Mutations of an antibody Fv against an HMA2 domain-containing protein from Treponema

The surface that the antibody covers on this Treponema sp. protein is built from strands near the N-terminus, carrying serines, phenylalanines and arginines, together with adjoining loops and a helical flank. All structures and binding outcomes described here are computed, not measured.

Target sequence: MNISSFFPGRIRIRDEVLKDAEISGALRAAIESHEAIKNIDHNLRTGSVLIEYYVSKLPVEKLLTFQKELMELQQLCEHYNGKDKSAILKKIGELKEKLAL

Starting Fv: VH: DVQLQESGPSLVKPSQTLSLTCSVTGDSIEDGDWSWIRKFPGNRLEYMGYVTDSGSTEYNPSLKSRISITRDTSKNQYYLDLNSVTTEDTATYYCANGALDYWGQGTLVTVSA VL: DIVLTQSPATLSVTPGNSVSLSCRASQSGYSLLHWYQQKSHESPRLLIKATSTRASGIPSRFSGSGSGTDFTLSINSVETEDFGMYFCQQTGTDNVTFGGGTKLEIK

Predicted starting complex, target first:
Amino acid sequence: MNISSFFPGRIRIRDEVLKDAEISGALRAAIESHEAIKNIDHNLRTGSVLIEYYVSKLPVEKLLTFQKELMELQQLCEHYNGKDKSAILKKIGELKEKLAL
Amino acid sequence: DVQLQESGPSLVKPSQTLSLTCSVTGDSIEDGDWSWIRKFPGNRLEYMGYVTDSGSTEYNPSLKSRISITRDTSKNQYYLDLNSVTTEDTATYYCANGALDYWGQGTLVTVSA
Amino acid sequence: DIVLTQSPATLSVTPGNSVSLSCRASQSGYSLLHWYQQKSHESPRLLIKATSTRASGIPSRFSGSGSGTDFTLSINSVETEDFGMYFCQQTGTDNVTFGGGTKLEIK
């Protein structure tokens, strides 16, 4: 799971695993209802998810609490074999629960 | 892997427009955001701005009156135009992706009469 | 804008020794701080993203830490290929900005 754009209020993530509709859909579902989210676009052809958000509604201290989960997700994506996506989907579910706090 | 390479003139006269091209290989520019950065003599880095996948732009406020970043997805290239240059614009210019983890090799542009 | 002040401007070290490079932000609350290495005649290379996460392919002798306004890049057992410029960079709620750099040179 690689960040390809990182600007205030604008993050783009690219990864081969995001070409899978179930994984990409789970990521969208985990984040799309959060009040800070302005827009989410995904592109299954390229494995891309664009997240636009209101910076004022997502404090930096809360972003930092996701650093461990994002690193673990990145490692799972690096070892993804194309068949067993359950660990990735579980980590996305954990991210969703943490965002709800 | 993504590769970026800057091209354009190495010498530009004061008051002219500095125009650079970034050629991207190994990925399409249509689904990304693409940056320009410069390094002045004395090793100071300045972020200049980016162009998005929709063609919209965000610029450093200090440059906003004279910078333009554009793209041509059919050529897989994006461009920097910096108007009304002075000798203070002498720098090495870099193109880079939106996360600043893929950079071109840099091109030195000297602004001199 | 967030001003990033790096210190020292130059750091001389014998290979094999360990060093720490400092980056201070003008405002607290930013911890989305990144570190870059730039060797002579090369482009910048991302080392550390978001304070402490090593970028892909970066040796474990590089580590980042910090909070509030104070951030540190540590290099354990400096190798000869590590000499060059080091920059911090932030992507917070304001514009993207870079620190002034620290030159790491052989003692």
């Amino acid at each position: 799971m690689n960040i390809s754009s990182f600007f205030p209020g604008r993050i783009r993530i690219r990864d081969e695993v995001l070409k899978d509709a179930e994984i990409s859909g789970a990521l969208r579902a985990a984040i799309e209802s959060h009040e800070a989210i302005k827009n989410i676009d995904h592109n299954l052809r390229t494995g891309s998810v664009l997240i636009e958000y209101y910076v004022s509604k997502l404090p930096v201290e809360k972003l930092l609490t996701f650093q461990k989960e994002l690193m673990e997700l990145q490692q799972l994506c690096e070892h993804y074999n194309g068949k067993d996506k359950s660990a990735i989907l579980k980590k996305i579910g954990e991210l969703k629960e943490k965002l709800a706090l | 892997d993504v590769q970026l390479q800057e091209s354009g003139p190495s010498l530009v006269k004061p008051s002219q427009t500095l125009s650079l091209t970034c050629s991207v290989t190994g990925d399409s520019i249509e689904d990304g955001d693409w940056s320009w950065i410069r390094k002045f003599p004395g090793n100071r880095l300045e972020y200049m701005g980016y162009v998005t996948d929709s063609g919209s732009t965000e610029y450093n406020p200090s440059l906003k009156s004279r910078i333009s970043i554009t793209r041509d997805t059919s050529k897989n290239q994006y461009y920097l135009d910096l108007n009304s240059v002075t000798t203070e614009d002498t720098a090495t210019y870099y193109c880079a992706n939106g996360a600043l983890d893929y950079w071109g090799q840099g091109t030195l542009v000297t602004v001199s009469a | 804008d967030i001003v990033l002040t790096q210190s020292p401007a130059t750091l001389s070290v014998t290979p094999g020794n360990s060093v720490s490079l400092s980056c201070r932000a003008s405002q607290s609350g930013y911890s989305l701080l990144h570190w870059y290495q730039q060797k002579s005649h090369e482009s910048p290379r991302l080392l550390i993203k978001a304070t402490s996460t090593r970028a892909s392919g970066i040796p474990s002798r590089f580590s980042g830490s910090g909070s509030g306004t104070d951030f540190t890049l540590s290099i354990n057992s400096v190798e000869t290929e590590d000499f060059g410029m080091y920059f911090c960079q932030q992507t917070g709620t304001d514009n993207v900005t870079f620190g002034g750099g620290t030159k790491l040179e052989i003692k």

Residues are numbered sequentially along each chain, not by an antibody numbering scheme. Each mutant is made from the running best, initially the starting Fv, and compared with it.

(1) Heavy-chain G32D with light-chain N95T is predicted to bind better. In CDR-H1, the glycine only grazes target R12, whereas the aspartate forms salt bridges with R12 and R14 and hydrogen bonds with S4 and S5. Heavy-chain D31 gives up those arginines and pairs with target R45. Light-chain T95, in CDR-L3, gains only a faint contact with target P8, so the new polar side chain in CDR-H1 is the likelier source of the improvement. Both mutations are carried forward.

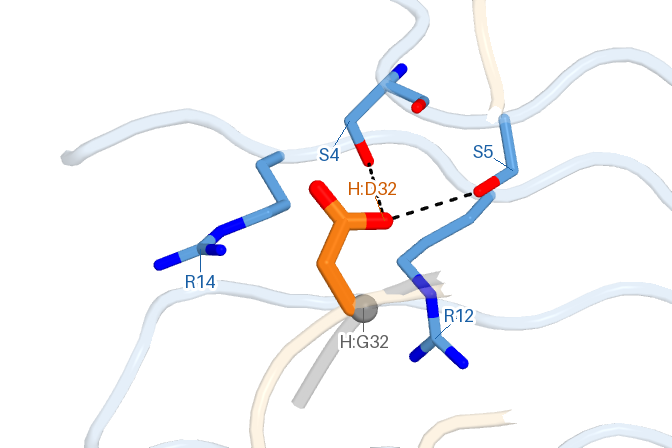
Heavy-chain G32D with target S4, S5, R12 and R14; in the close-ups, old side chains are gray, new ones orange and target residues blue. These views use one predicted model apiece and draw its polar contacts as dashes; the text goes by what most predictions agree on, which may be fewer bonds.

(2) Heavy-chain D27Q/G98L is predicted to bind far worse. No reliable pose is obtained. Glutamine removes the charge with which D27, in CDR-H1, pairs with target R14. G98, in CDR-H3, lies along target residues S4 to F7, where there may be no room for leucine.

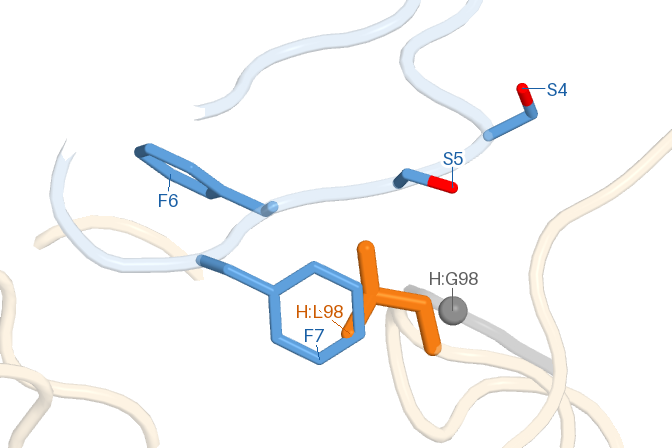
Heavy-chain G98L, laid onto the earlier design's pose, with target S4, S5, F6 and F7.

(3) Heavy-chain Y50R/G98P with light-chain T95V also ranks far lower. The complex cannot be modelled with confidence. Y50, in CDR-H2, rests against target F7 and R10, so arginine would bring like charges together. Proline at heavy-chain 98 lacks the amide hydrogen used in backbone pairing. Either seems more disruptive than changing the peripheral light-chain T95.

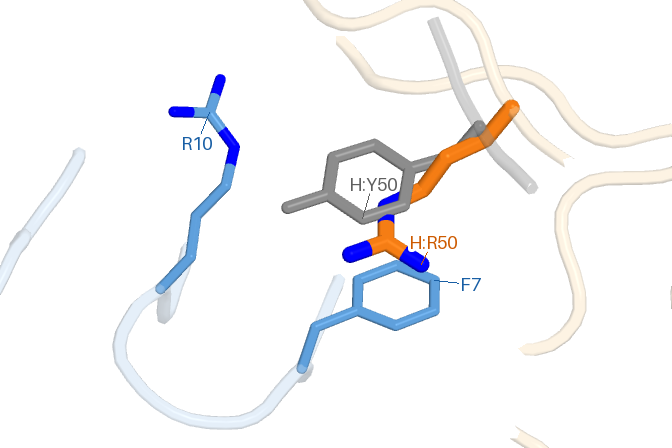
Heavy-chain Y50R with target F7 and R10.

(4) Light-chain T51V/T93E improves predicted binding. In CDR-L2, T51 has no stable contact, but valine packs against L64 on the target's helical flank. In CDR-L3, E93 lies against target V55, which threonine only brushes, and forms no salt bridge. Added nonpolar contact plausibly explains the gain, and this mutant becomes the running best.

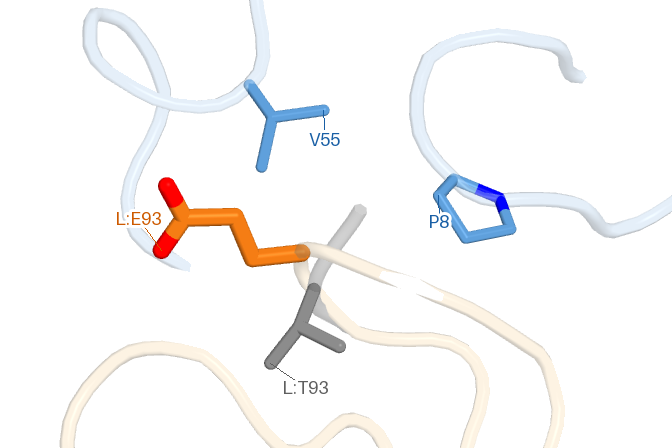
Light-chain T93E with target P8 and V55.

(5) Heavy-chain A99D with light-chain T91M is expected to hurt binding severely. A99, in CDR-H3, packs against target I3 and S4 and pairs with the S4 backbone; aspartate instead hydrogen-bonds to N2. Light-chain M91, in CDR-L3, expands a marginal contact with target F6 to cover F6, F7 and P8. However, the pose shifts and heavy-chain D32 loses both serine hydrogen bonds, suggesting that the new side chains displace the strand.

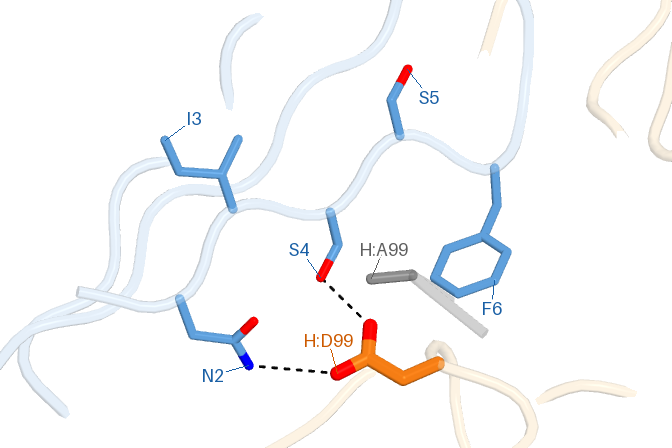
Heavy-chain A99D with target N2, I3, S4, S5 and F6.

(6) With heavy-chain D31N and light-chain T91S, predicted binding is sharply reduced. The CDR-H1 asparagine still touches target T46, but the salt bridge with R45 becomes a hydrogen bond. Light-chain S91 gains a hydrogen bond to the target F6 backbone, while heavy-chain G98 loses its own and heavy-chain D32 and D33 lose contacts with target S5. The missing charge and the loosened strand may both contribute.

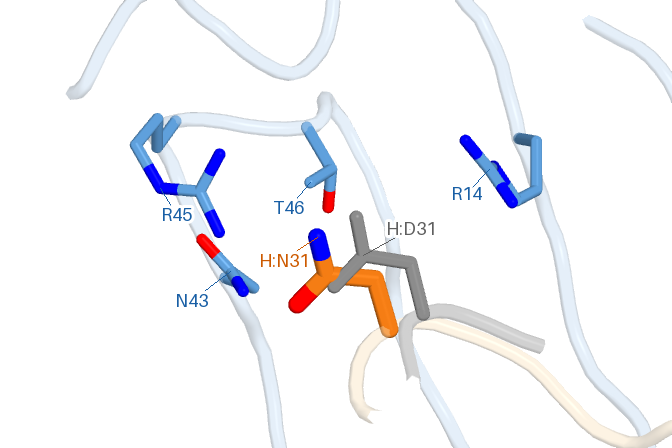
Heavy-chain D31N with target R14, N43, R45 and T46.

(7) Heavy-chain A99P with light-chain T91N is predicted to bind much worse. No dependable pose emerges to show how the asparagine sits near target F6. Proline constrains CDR-H3 and removes an amide hydrogen just where A99 pairs with the target S4 backbone, making it the more likely cause.

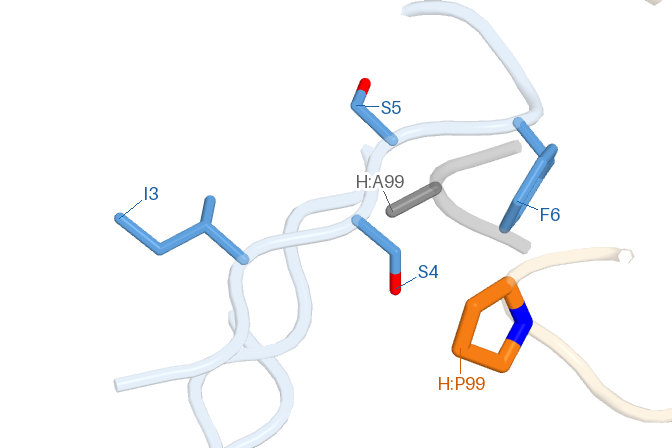
Heavy-chain A99P with target I3, S4, S5 and F6.

(8) Heavy-chain S28L/L100F with light-chain T91N ranks higher. Light-chain N91 packs against target F6 and hydrogen-bonds to its backbone. In CDR-H3, F100 reaches target F7, with which leucine has no stable contact, and light-chain V96 now meets that ring as heavy-chain D33 leaves it. Heavy-chain L28, in CDR-H1, only grazes target R45. Closer enclosure of the two phenylalanines probably accounts for the gain, and the tolerance of N91 further implicates proline in mutant 7. All three mutations enter the running best.

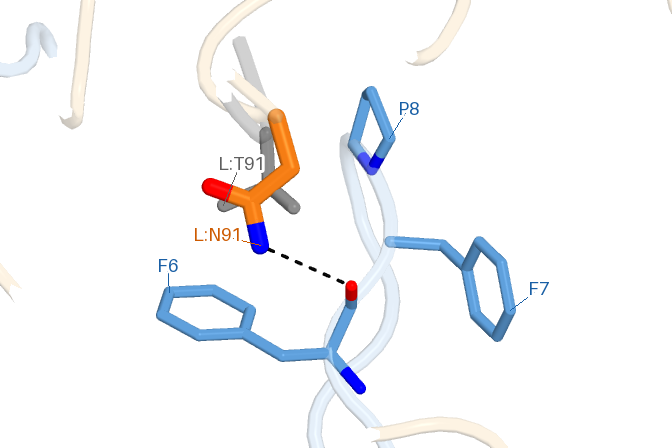
Light-chain T91N with target F6, F7 and P8.

(9) Heavy-chain D53K with light-chain A50Q/N91M is predicted to bind far worse. The pose becomes uncertain. Lysine reverses a CDR-H2 charge that pairs with target R10 and R12, so repulsion is likely. In addition, light-chain M91 cannot make the side-chain hydrogen bond to target F6, and glutamine enlarges a CDR-L2 residue whose backbone binds target Q67.

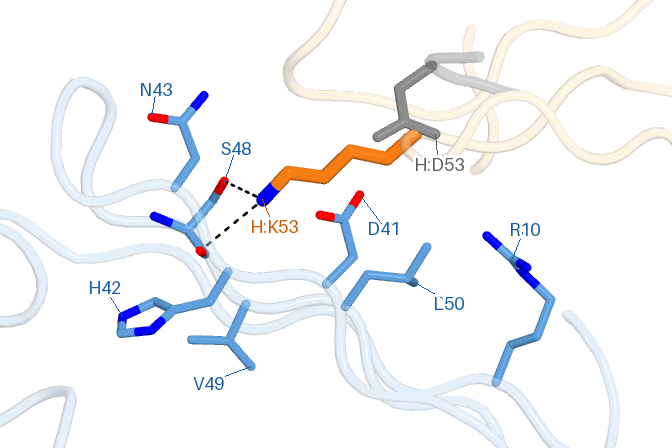
Heavy-chain D53K with target R10, D41, H42, N43, S48, V49 and L50.

(10) Heavy-chain D32E with light-chain V96I leaves predicted binding about the same. Glutamate keeps the hydrogen bond to target S4 and the salt bridges with R12 and R14, whose flexible side chains can presumably accommodate its length. The CDR-L3 isoleucine adds target P8 to its F7 contact, while heavy-chain framework residue Y47 loses F7. The running best is retained.

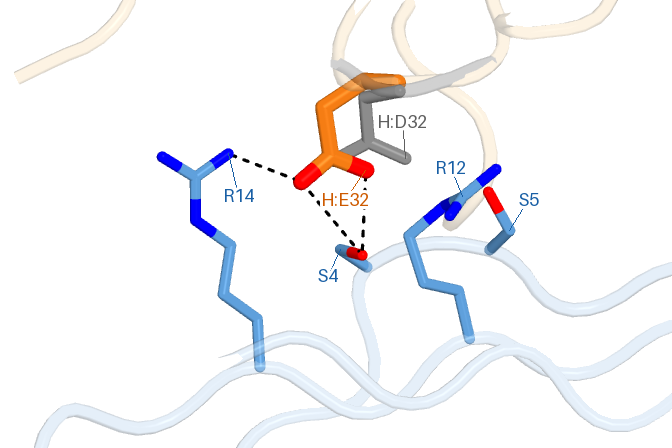
Heavy-chain D32E with target S4, S5, R12 and R14.

(11) For heavy-chain D27W with light-chain E93R, predicted binding is essentially unchanged. Tryptophan replaces the salt bridge to target R14 with packing against R14 and S4, and arginine only skims target P8 and V55. Neither original charge appears essential, which makes G98L the stronger suspect in mutant 2. Neither mutation is kept.

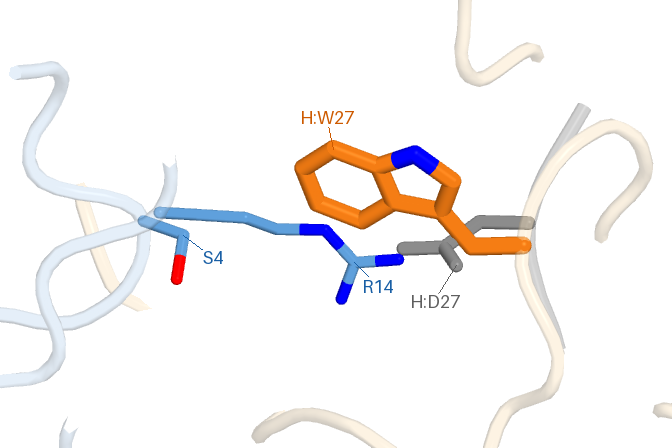
Heavy-chain D27W with target S4 and R14.

(12) Heavy-chain D33E/Y50M is expected to hurt binding greatly. E33, in CDR-H1, preserves the salt bridges with target R10 and R12 and the hydrogen bond to S5, but packs against R10 instead of S5. Methionine retains the tyrosine's contact with target F7 and loses R10. Heavy-chain D32 and G98 both lose hydrogen bonds to target S4. Shape therefore seems to matter here even when charge is conserved.

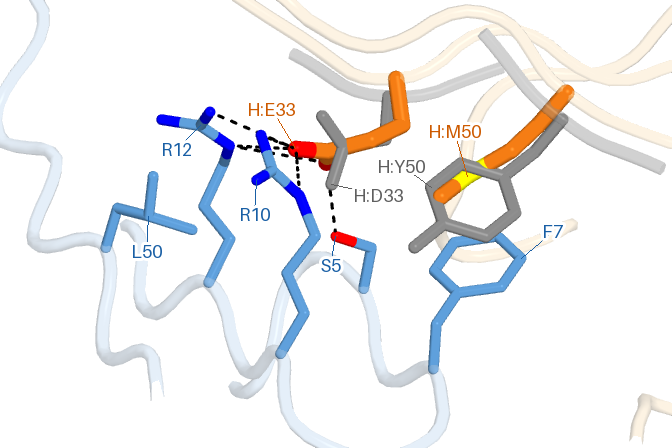
Heavy-chain D33E/Y50M with target S5, F7, R10, R12 and L50.

(13) Heavy-chain D32N with light-chain E93Y ranks about level with the running best. Asparagine forfeits the salt bridges with target R12 and R14 but packs against S4 and hydrogen-bonds to its backbone. Tyrosine, like glutamate, lies against target V55. The benefit in mutant 1 may thus owe more to a polar side chain reaching S4 than to charge. The mutant is not carried forward.

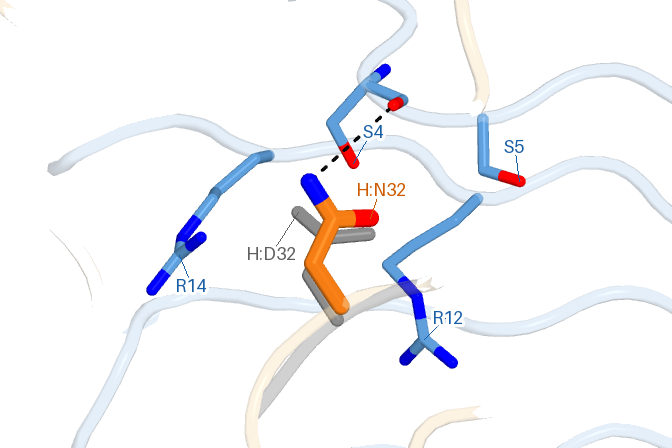
Heavy-chain D32N with target S4, S5, R12 and R14.

(14) Heavy-chain N97T with light-chain S52A makes little difference to predicted binding. In CDR-H3, threonine drops the asparagine's faint contact with target S4; in CDR-L2, alanine brushes target Q67 much as serine does. Both side chains appear peripheral. Heavy-chain G98 loses its backbone hydrogen bond to target S4 without evident cost. The running best stands.

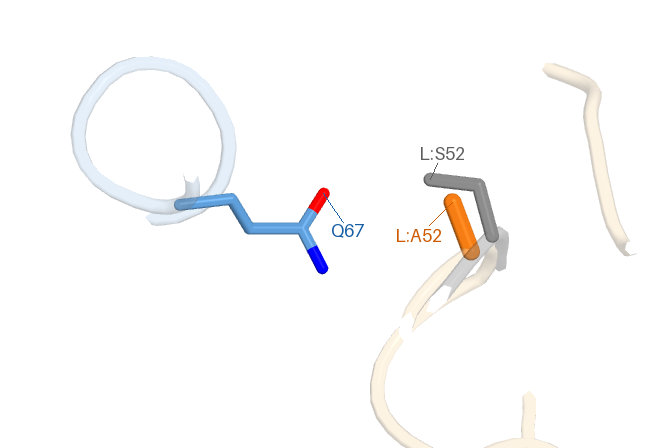
Light-chain S52A with target Q67.

(15) Heavy-chain D31S/D53I ranks far lower. No trustworthy pose is found. The mutations remove one carboxylate that pairs with target R45 and another that pairs with R10 and R12. As in mutants 6 and 9, losing acid at these positions plausibly leaves the basic surface poorly matched, although their separate contributions are unresolved.

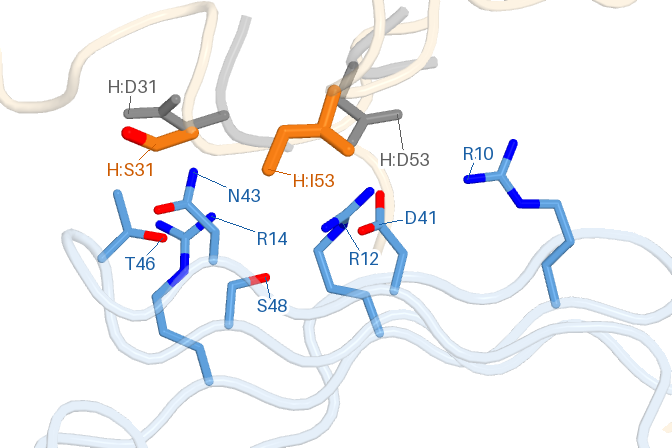
Heavy-chain D31S/D53I with target R10, R12, R14, D41, N43, T46 and S48.

(16) Heavy-chain D27I/A99V with light-chain G29A strongly reduces predicted binding. Isoleucine keeps only a marginal contact with target R14, and the CDR-L1 alanine loses the glycine's light touch on V60 and E61. Valine packs against target I3, S4 and S5, but lacks the alanine's backbone hydrogen bond to S4; heavy-chain D32 and G98 lose theirs to S4 too. Since heavy-chain 27 tolerates tryptophan, the branched valine is the likelier obstacle.

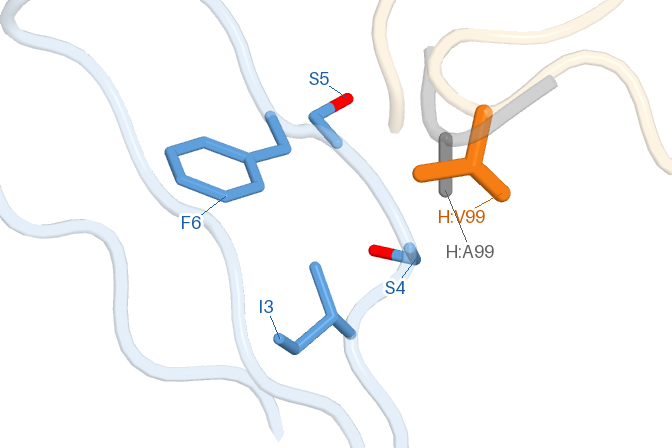
Heavy-chain A99V with target I3, S4, S5 and F6.

(17) Heavy-chain F100W with light-chain G29T is predicted to bind about equally well. Tryptophan preserves the contact with target F7, suggesting room for either aromatic ring. Threonine makes no stable contact, and light-chain L32 loses its packing against target V60 and L64. Tolerance of threonine here also argues against G29A as the main problem in mutant 16. The running best is unchanged.

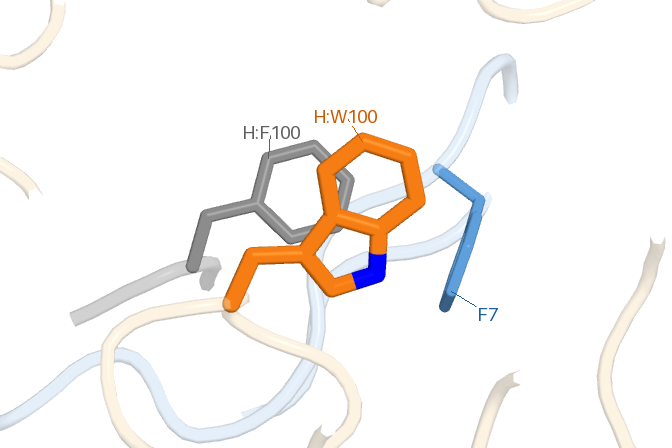
Heavy-chain F100W with target F7.

(18) Heavy-chain S35T/Y50W is predicted to bind far worse. Threonine, in CDR-H1, packs against target F7, which serine only grazes, and tryptophan keeps the tyrosine's contacts with F7 and R10. Yet heavy-chain D32 loses its bonds to target S4 and R14, and heavy-chain G98 its bond to S4. Extra bulk around F7 may unseat the strand, though the contacts do not show which mutation is responsible.

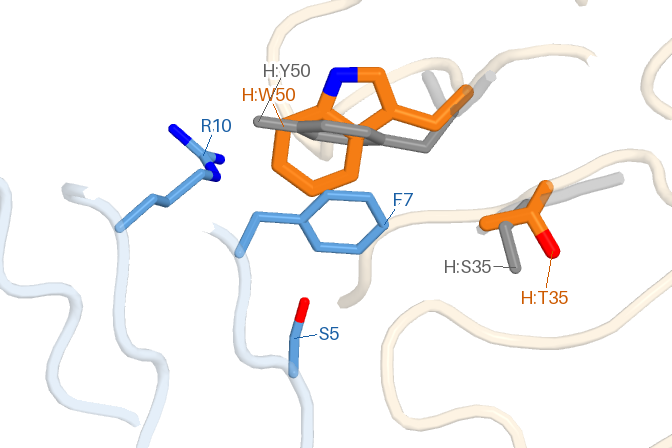
Heavy-chain S35T/Y50W with target S5, F7 and R10.

The overall best is mutant 8, which carries heavy-chain S28L/G32D/L100F and light-chain T51V/T91N/T93E/N95T. It is predicted to bind far better than the starting Fv, and its interface is modelled with confidence.

Final Fv: VH: DVQLQESGPSLVKPSQTLSLTCSVTGDLIEDDDWSWIRKFPGNRLEYMGYVTDSGSTEYNPSLKSRISITRDTSKNQYYLDLNSVTTEDTATYYCANGAFDYWGQGTLVTVSA VL: DIVLTQSPATLSVTPGNSVSLSCRASQSGYSLLHWYQQKSHESPRLLIKAVSTRASGIPSRFSGSGSGTDFTLSINSVETEDFGMYFCQQNGEDTVTFGGGTKLEIK

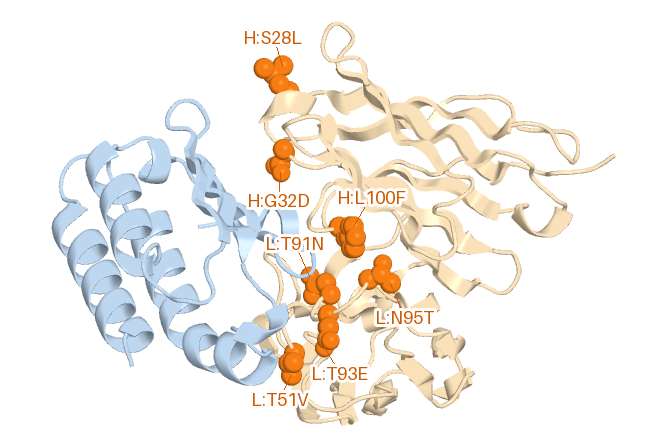
The final complex, with the target pale blue, the binder pale orange and side chains that differ from the start as orange spheres.

The predictions favor a binder that pairs with the target's N-terminal strand, encloses its phenylalanines and meets its arginines with acids, although no mutation is tested alone. Backbone pairing with target S4 and F6 is best served by the small heavy-chain G98 and A99. Around target F6 and F7, the favored residues are tyrosine at heavy-chain 50, phenylalanine or tryptophan at heavy-chain 100, asparagine at light-chain 91 and valine or isoleucine at light-chain 96. Heavy-chain D31, D33 and D53 match target R45, R10 and R12, while heavy-chain 32 accepts aspartate, glutamate or asparagine, all of which hydrogen-bond to target S4. On the helical flank, light-chain V51 suits target L64. Heavy-chain 27 and light-chain 93 appear permissive.

The changes to avoid, on these predictions, are larger residues or proline at heavy-chain 98 and 99, positive charge facing target R10 and R12, loss of the acids at heavy-chain 31 and 53, and reshaping of heavy-chain 33, 35 and 50. Extra packing appears useful only while the target strand stays seated.